# Shaping a nanobody against a DUF4224 protein

The target is a DUF4224 domain-containing protein from Comamonadaceae. Its site is a mostly helical surface that mixes nonpolar, polar and charged side chains.

Target sequence: MSEYLSNAELHQLTGYARSAEQTAWLKFRSIPHKQDGSRVIVSRVHVQSWLEGKPVLARAGMNVAAIR

Starting nanobody: QVQLVESGGGLVQAGGSLRLSCAASGLLLLLAIVAWFRRAPGKEREFVAAIRWYNGRTYYADSVKGRFTISRDHAKNTVSLQMNSLRPEDTAVYYCAARNLVLPGSIGSPESYSYWGQGTRVTVSA

Backbone model:
């Protein structure tokens, strides 16, 4: 299983095919991501943490869910 | 492209057992709820069982509790339905269905499921 979501899996996660909308969806939910050209890169581990209601701490720093 | 393929249906005598399998491809299983529904002749689709892929939580219709077991296989990306103590009223076409758990909807409502297999026939003779 790949460490990062494929484009098809990202579409299934967010409901959007275009990277701008995918980025907005992820940003609103504080899910860590990185844009590399037209590709949005998202870790499976971070998505699973978000699903479980855990703070997503991909890079040390402020997480909106943890600040509450 | 998401594809769900059922297997394991057949003819069995009452009191017997069958194991159905649903192979998923193209589906983000991390977010999936995978369910079995069934349709008996002249009836609407009826919820049988579901499993939430990422944590394994299961759900059963009252009519099958204690007789049927839904399970997942991480290595094969499959969901199985072990059907024990089968009765003639279990005769139906069994469908594998999947939905994204972040979408609203009832786990027991066929309308909540976005992806469907073609079905596998189970016949239980007296």
């Amino acid at each position: 299983m790949s460490e990062y979501l494929s484009n098809a899996e990202l579409h299934q996660l967010t409901g959007y095919a275009r990277s701008a909308e995918q980025t907005a969806w992820l940003k609103f939910r504080s899910i860590p991501h990185k844009q590399d050209g037209s590709r949005v890169i998202v870790s499976r581990v971070h998505v699973q943490s978000w699903l479980e209601g855990k703070p997503v701490l991909a890079r040390a720093g402020m997480n909106v869910a943890a600040i509450r | 492209q998401v594809q769900l393929v059922e297997s394991g249906g057949g003819l069995v005598q009452a009191g017997g057992s069958l194991r159905l399998s649903c192979a998923a491809s193209g589906l983000l299983l991390l977010l999936a709820i995978v369910a079995w529904f069934r349709r008996a002749p002249g009836k609407e689709r009826e919820f049988v069982a579901a499993i939430r892929w990422y944590n394994g939580r299961t759900y059963y219709a009252d009519s099958v509790k204690g007789r049927f077991t839904i399970s997942r296989d991480h290595a094969k990306n499959t969901v199985s339905l072990q059907m024990n103590s089968l009765r003639p009223e279990d005769t139906a076409v069994y469908y594998c269905a999947a939905r994204n758990l972040v979408l609203p909807g009832s786990i027991g409502s066929p309308e909540s499921y976005s992806y469907w297999g073609q079905g596998t026939r189970v016949t239980v003779s007296a």

Each mutant is built on and compared with the template, the best design so far. Residues are numbered sequentially along each chain, not by an antibody scheme. However believable, the structures and binding effects here are computed, not measured.

## 1. Mutant L27N/Y54I

Q: The starting nanobody cannot be placed reliably on the target, so the contacts of its L27 (CDR1) and Y54 (CDR2) are unknown. Does L27N/Y54I make it bind better?

A: No, it is predicted to bind worse. Its placement remains uncertain, and neither change can be blamed separately.

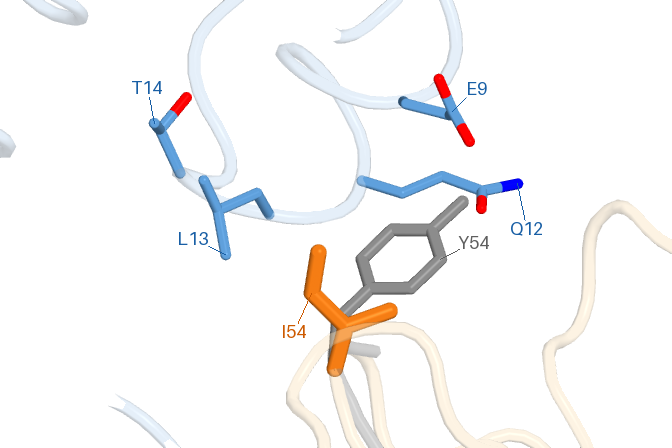
Y54I near target E9, Q12, L13 and T14, with the old binder laid onto the new pose (old side chain gray, new one orange, target residues blue). In every panel, a dashed line is a polar contact in that particular model; some don't hold up in repeat predictions, and the text doesn't count them.

## 2. Mutant L30E/L31F

Q: Would L30E/L31F, replacing two CDR1 leucines whose partners are unknown, compromise the binder's hold?

A: Yes, the predicted hold weakens. No dependable contacts emerge to show whether the charge, the ring or both are responsible.

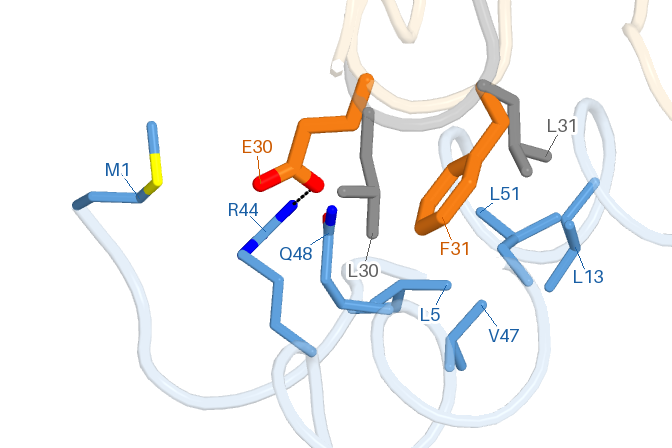
L30E/L31F with target L5, L13, R44, V47, Q48 and L51.

## 3. Mutant L31Y

Q: Binder L31 still has no assigned contacts. Does L31Y alone improve, impair or maintain binding?

A: It is expected to impair binding. The complex stays ill-defined, though one possibility is that this position lacks room for an aromatic ring.

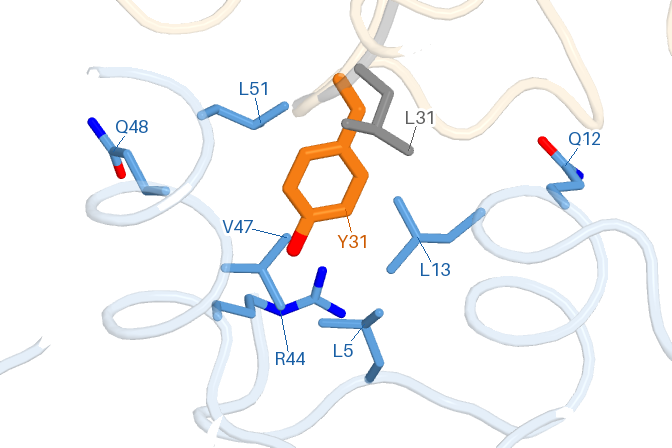
L31Y with target L5, Q12, L13, V47 and L51.

## 4. Mutant V102L

Q: Binder V102 lies in CDR3, its partners also unknown. Does V102L, adding one carbon, make the nanobody bind better?

A: Yes, predicted binding rises greatly. The nanobody now takes a credible pose, with L102 against target W25 and W50. Leucine's longer reach probably lets it cover these broad, nonpolar rings. V102L joins the template.

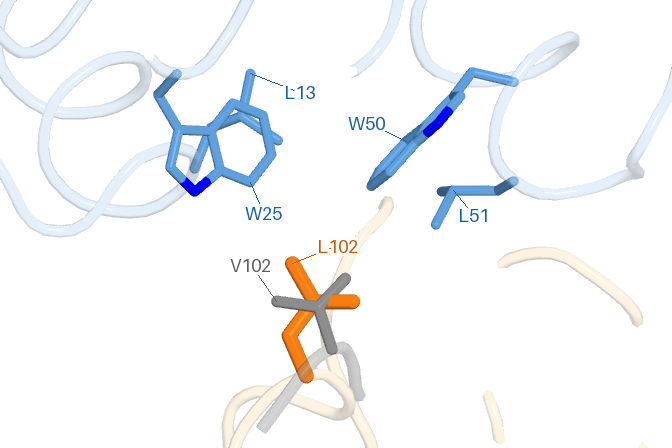
V102L with target L13, W25, W50 and L51.

## 5. Mutant L30D

Q: In the template, CDR1 residue L30 rests against target R44, V47 and Q48. Would L30D compromise the hold?

A: Yes, the modelled hold suffers badly, and the binder no longer has a reliable pose. Aspartate might seem a partner for target R44, but it is short and costly to bury. This spot probably needs nonpolar surface more than an opposite charge.

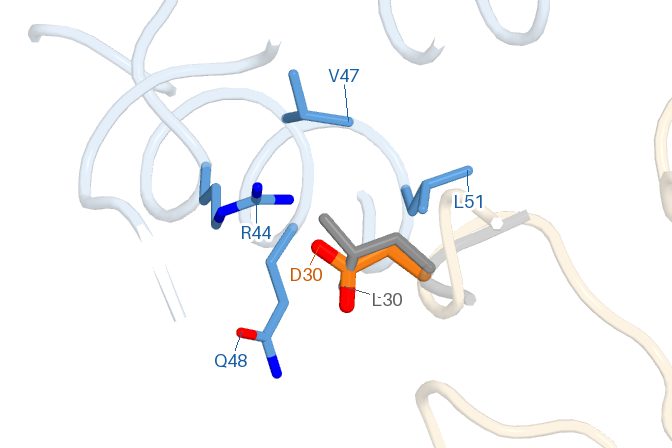
L30D with target R44, V47, Q48 and L51.

## 6. Mutant L31A

Q: Binder L31, in CDR1, contacts target L13 and L51. Would you expect L31A to improve, impair or maintain binding?

A: Predicted binding improves. A31 only grazes those two leucines, but binder L30 gains contact with target L51. The smaller side chain may let its neighbor settle closer, which would fit tyrosine's poor showing here. The template now carries L31A/V102L.

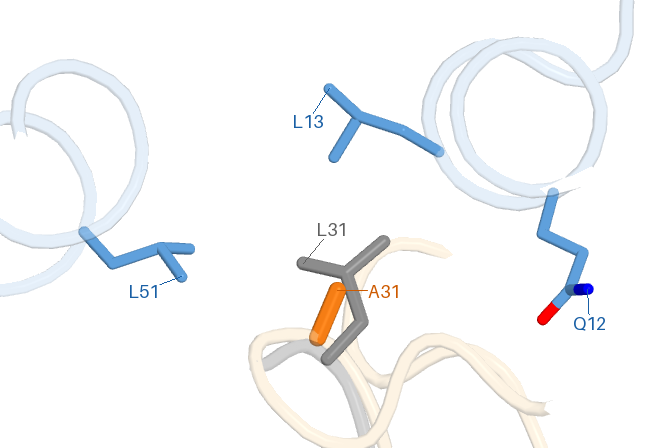
L31A with target Q12, L13 and L51.

## 7. Mutant Y54R

Q: Binder Y54, in CDR2, lies against target L51 and E52 and hydrogen-bonds to the L51 backbone. Does Y54R make binding better?

A: No, computed binding is much worse. R54 keeps both neighbors and forms a salt bridge with E52, and binder L102 gains contact with target L51, but the hydrogen bond disappears. A flexible, charged side chain probably substitutes poorly for a flat ring here, even with an ion pair.

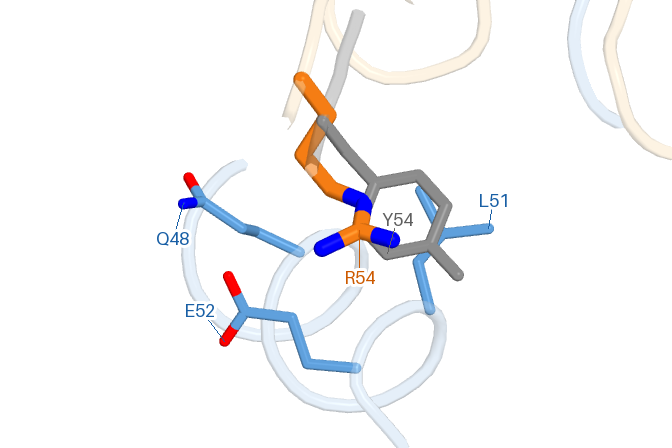
Y54R with target Q48, L51 and E52.

## 8. Mutant L27T/L28H

Q: In CDR1, L27 brushes target E9 and Q12, while L28 nestles among target L5, E9, Q12 and L13, its backbone hydrogen-bonded to Q12. Would L27T/L28H loosen the hold?

A: Yes, the prediction is a far looser hold, with no trustworthy placement. Making both positions more polar may undo the loop's nonpolar packing, but this pair cannot show each change's share.

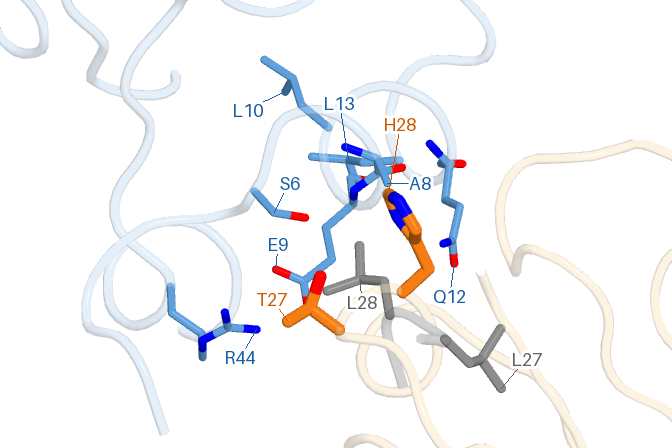
L27T/L28H laid onto the template's pose, near target E9, Q12, L13 and R44.

## 9. Mutant L30S/Y54V

Q: Binder L30 meets target V47, Q48 and L51, while binder Y54 meets L51 and E52 and bonds to the L51 backbone. Does L30S/Y54V improve, impair or maintain binding?

A: It impairs modelled binding. S30 retains only a glancing contact with L51. V54 sits against Q48 and E52, without the hydrogen bond. Binder L102 picks up L51, but that apparently cannot offset the packing lost by the two smaller side chains.

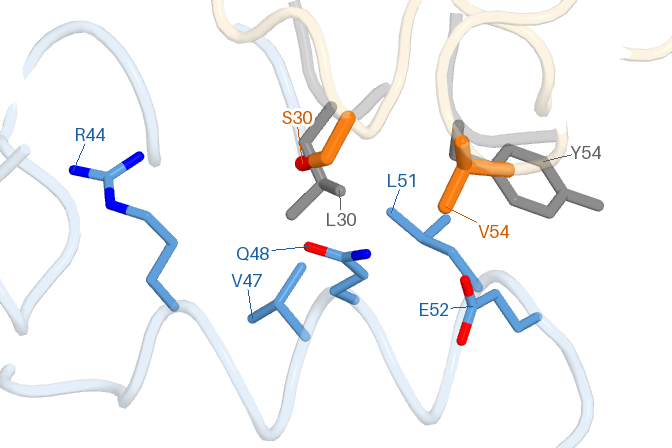
L30S/Y54V with target R44, V47, Q48, L51 and E52.

## 10. Mutant L102V

Q: Binder L102 spans target W25 and W50. With A31 now in place, does returning to valine through L102V make binding better?

A: No, predicted binding falls. V102 touches W50 but loses W25, supporting the idea that leucine helps by reaching both tryptophans.

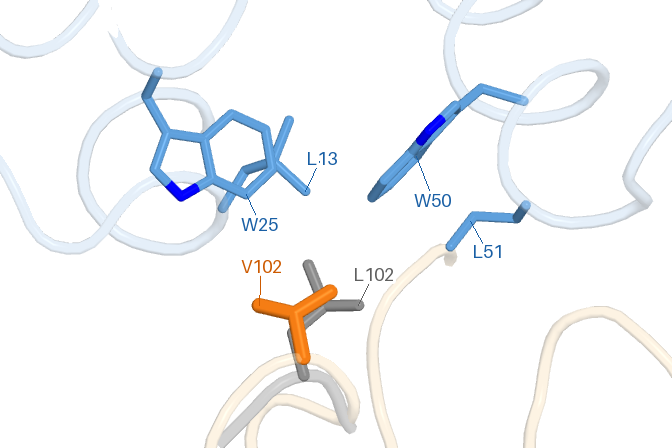
L102V with target L13, W25, W50 and L51.

## 11. Mutant L28Q

Q: Binder L28 sits among target L5, E9, Q12 and L13. Would L28Q compromise the hold?

A: Yes, a severe loss is predicted, and the binder's position becomes uncertain. Glutamine has a comparable size, but its amide needs hydrogen-bond partners, which the side chains of target L5 and L13 cannot supply. Polarity is the likely problem.

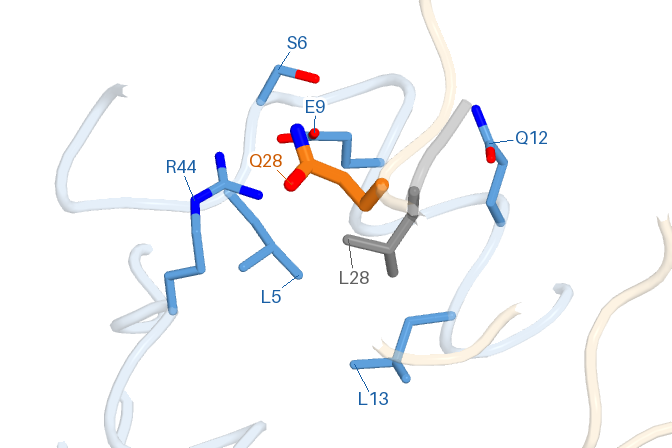
L28Q laid onto the template's pose, near target L5, E9, Q12 and L13.

## 12. Mutant L27N

Q: Binder L27 makes only light contact with target E9 and Q12. What is your estimate: does L27N improve, impair or maintain binding?

A: It greatly impairs predicted binding, leaving no reliable pose. Leucine's sparse contacts do not explain so large an effect. It may help shape CDR1 and position its neighbors.

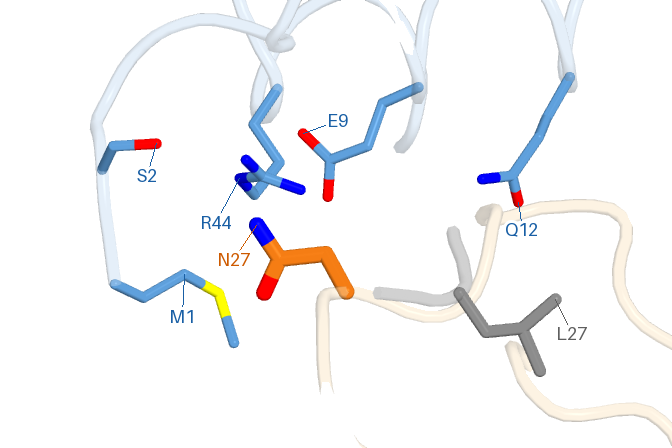
L27N laid onto the template's pose, near target M1, S2, E9 and Q12.

## 13. Mutant L102Y

Q: Binder L102 leans on two aromatic residues, target W25 and W50. Does offering them a ring through L102Y make binding better?

A: No, computed binding drops sharply. Y102 contacts target W50 and L51 but leaves W25. Both valine and tyrosine miss that tryptophan, suggesting that leucine's shape matters more than bulk.

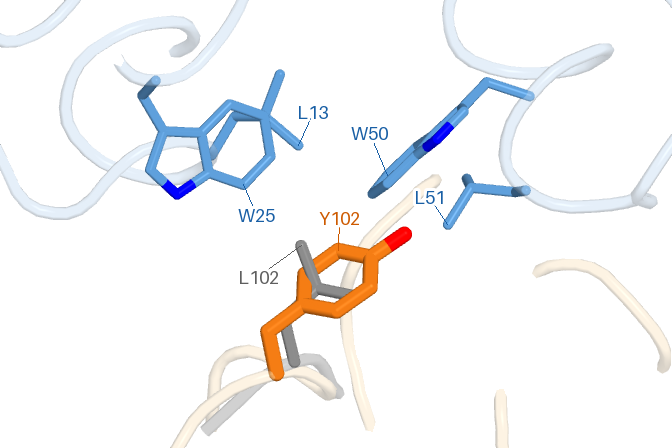
L102Y with target L13, W25, W50 and L51.

## 14. Mutant L27H/L30Y

Q: Binder L27 skims target E9 and Q12, and binder L30 lies along target V47, Q48 and L51. Would L27H/L30Y weaken the hold?

A: Yes, the expected hold is far weaker, and the mutant cannot be placed with confidence. Two rigid rings bearing polar groups may fit CDR1 poorly, although either change could account for the loss.

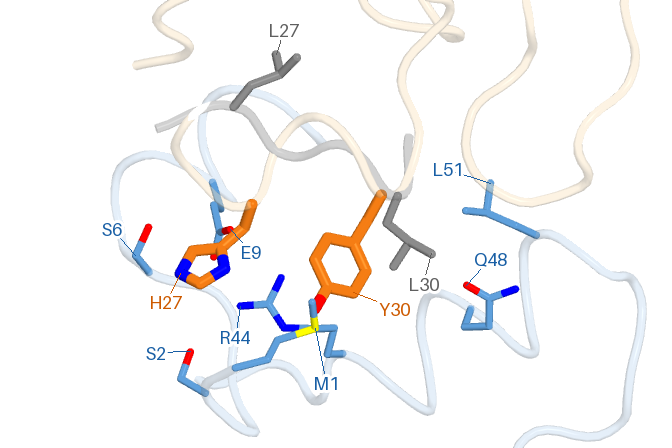
L27H/L30Y laid onto the template's pose, near target E9, R44, Q48 and L51.

## 15. Mutant L28S

Q: Binder L28 fills the space bordered by target L5, E9, Q12 and L13. Does the smaller side chain of L28S improve, impair or maintain binding?

A: It is predicted to impair binding heavily, and no clear pose remains. Serine could in principle keep the backbone hydrogen bond to Q12, so the missing nonpolar side chain is the likelier cause.

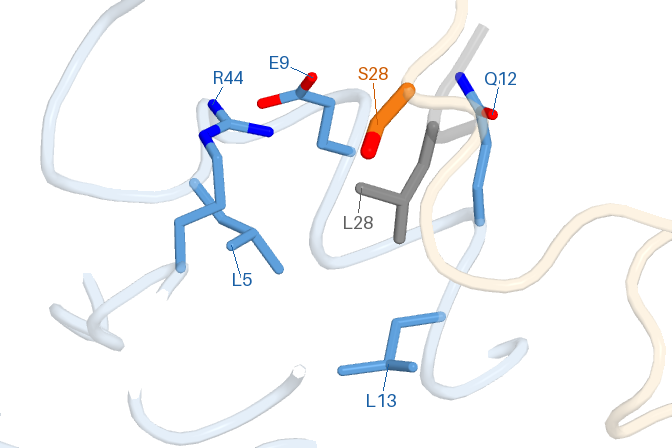
L28S laid onto the template's pose, near target L5, E9, Q12 and L13.

## 16. Mutant L28W/L30T

Q: Binder L28 covers the patch around target L5 and L13, and binder L30 the one around V47 and L51. Does L28W/L30T make binding better?

A: No, modelled binding is far worse, with no dependable contacts to inspect. Tryptophan may be too bulky and threonine too short and polar, but their effects cannot be separated.

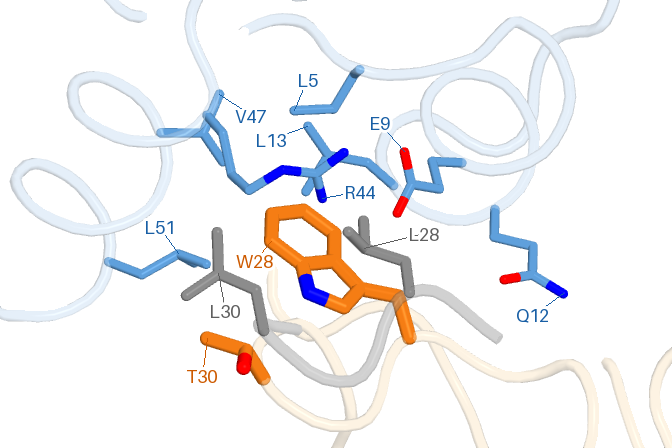
L28W/L30T with target L5, E9, Q12, L13, V47 and L51.

## 17. Mutant L30M/Y54F

Q: Binder L30 contacts target V47, Q48 and L51. Binder Y54 rests on target L51 and E52 and hydrogen-bonds to the L51 backbone. Would L30M/Y54F compromise the hold?

A: Unlikely; the hold is predicted to tighten. M30 keeps leucine's partners and adds target R44, perhaps because methionine is longer and more flexible. F54 stays against L51 and E52 without the hydrogen bond, suggesting that the ring matters more than the hydroxyl. Neither change can take the credit alone, and both join the template.

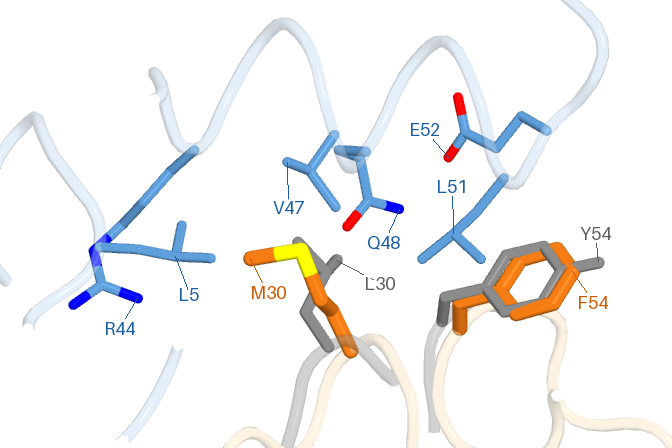
L30M/Y54F with target R44, V47, Q48, L51 and E52.

## What this target wants from a binder

The best design overall is mutant 17, which carries L30M/L31A/Y54F/V102L. It is predicted to bind far better than the starting nanobody, and its interface is modelled with moderate confidence.

Final sequence: QVQLVESGGGLVQAGGSLRLSCAASGLLLMAAIVAWFRRAPGKEREFVAAIRWFNGRTYYADSVKGRFTISRDHAKNTVSLQMNSLRPEDTAVYYCAARNLLLPGSIGSPESYSYWGQGTRVTVSA

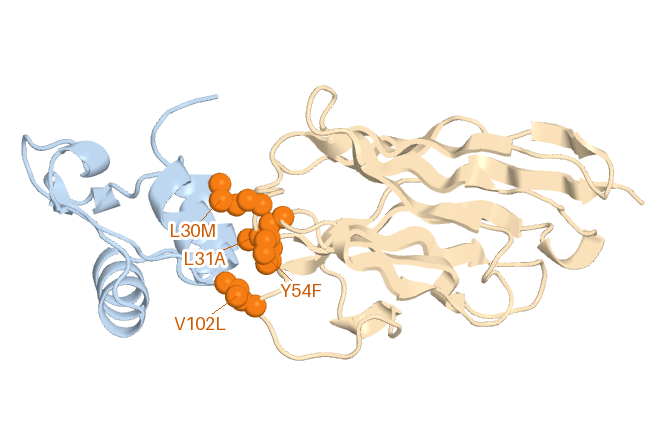
The whole final complex, with the target pale blue, the binder pale orange and the side chains that differ from the start as orange spheres.

The predictions favor nonpolar contacts from all three CDRs. In CDR1, they favor leucine at 28, against target L5, E9, Q12 and L13, and methionine or leucine at 30, along the target helix bearing V47 and L51. Beside these, a small alanine suits position 31, and L27 is worth keeping despite its minor direct contact.

In CDR2, they favor an aromatic ring at 54, over target L51 and E52. In CDR3, leucine at 102 reaches both target W25 and W50, while binder L101 meets target L51. Hydrogen bonds run from the binder's G26 backbone to target Q12, and from binder N100 to the backbone of target Q12 and L13, though no mutant tests G26, N100 or L101.

The predictions argue against polar replacements at 27 or 28, aspartate at 30, a bulky ring at 31, arginine at 54, and valine or tyrosine at 102. Even beside the target's charged R44 and E52, they favor a well-fitted nonpolar side chain over a complementary charge.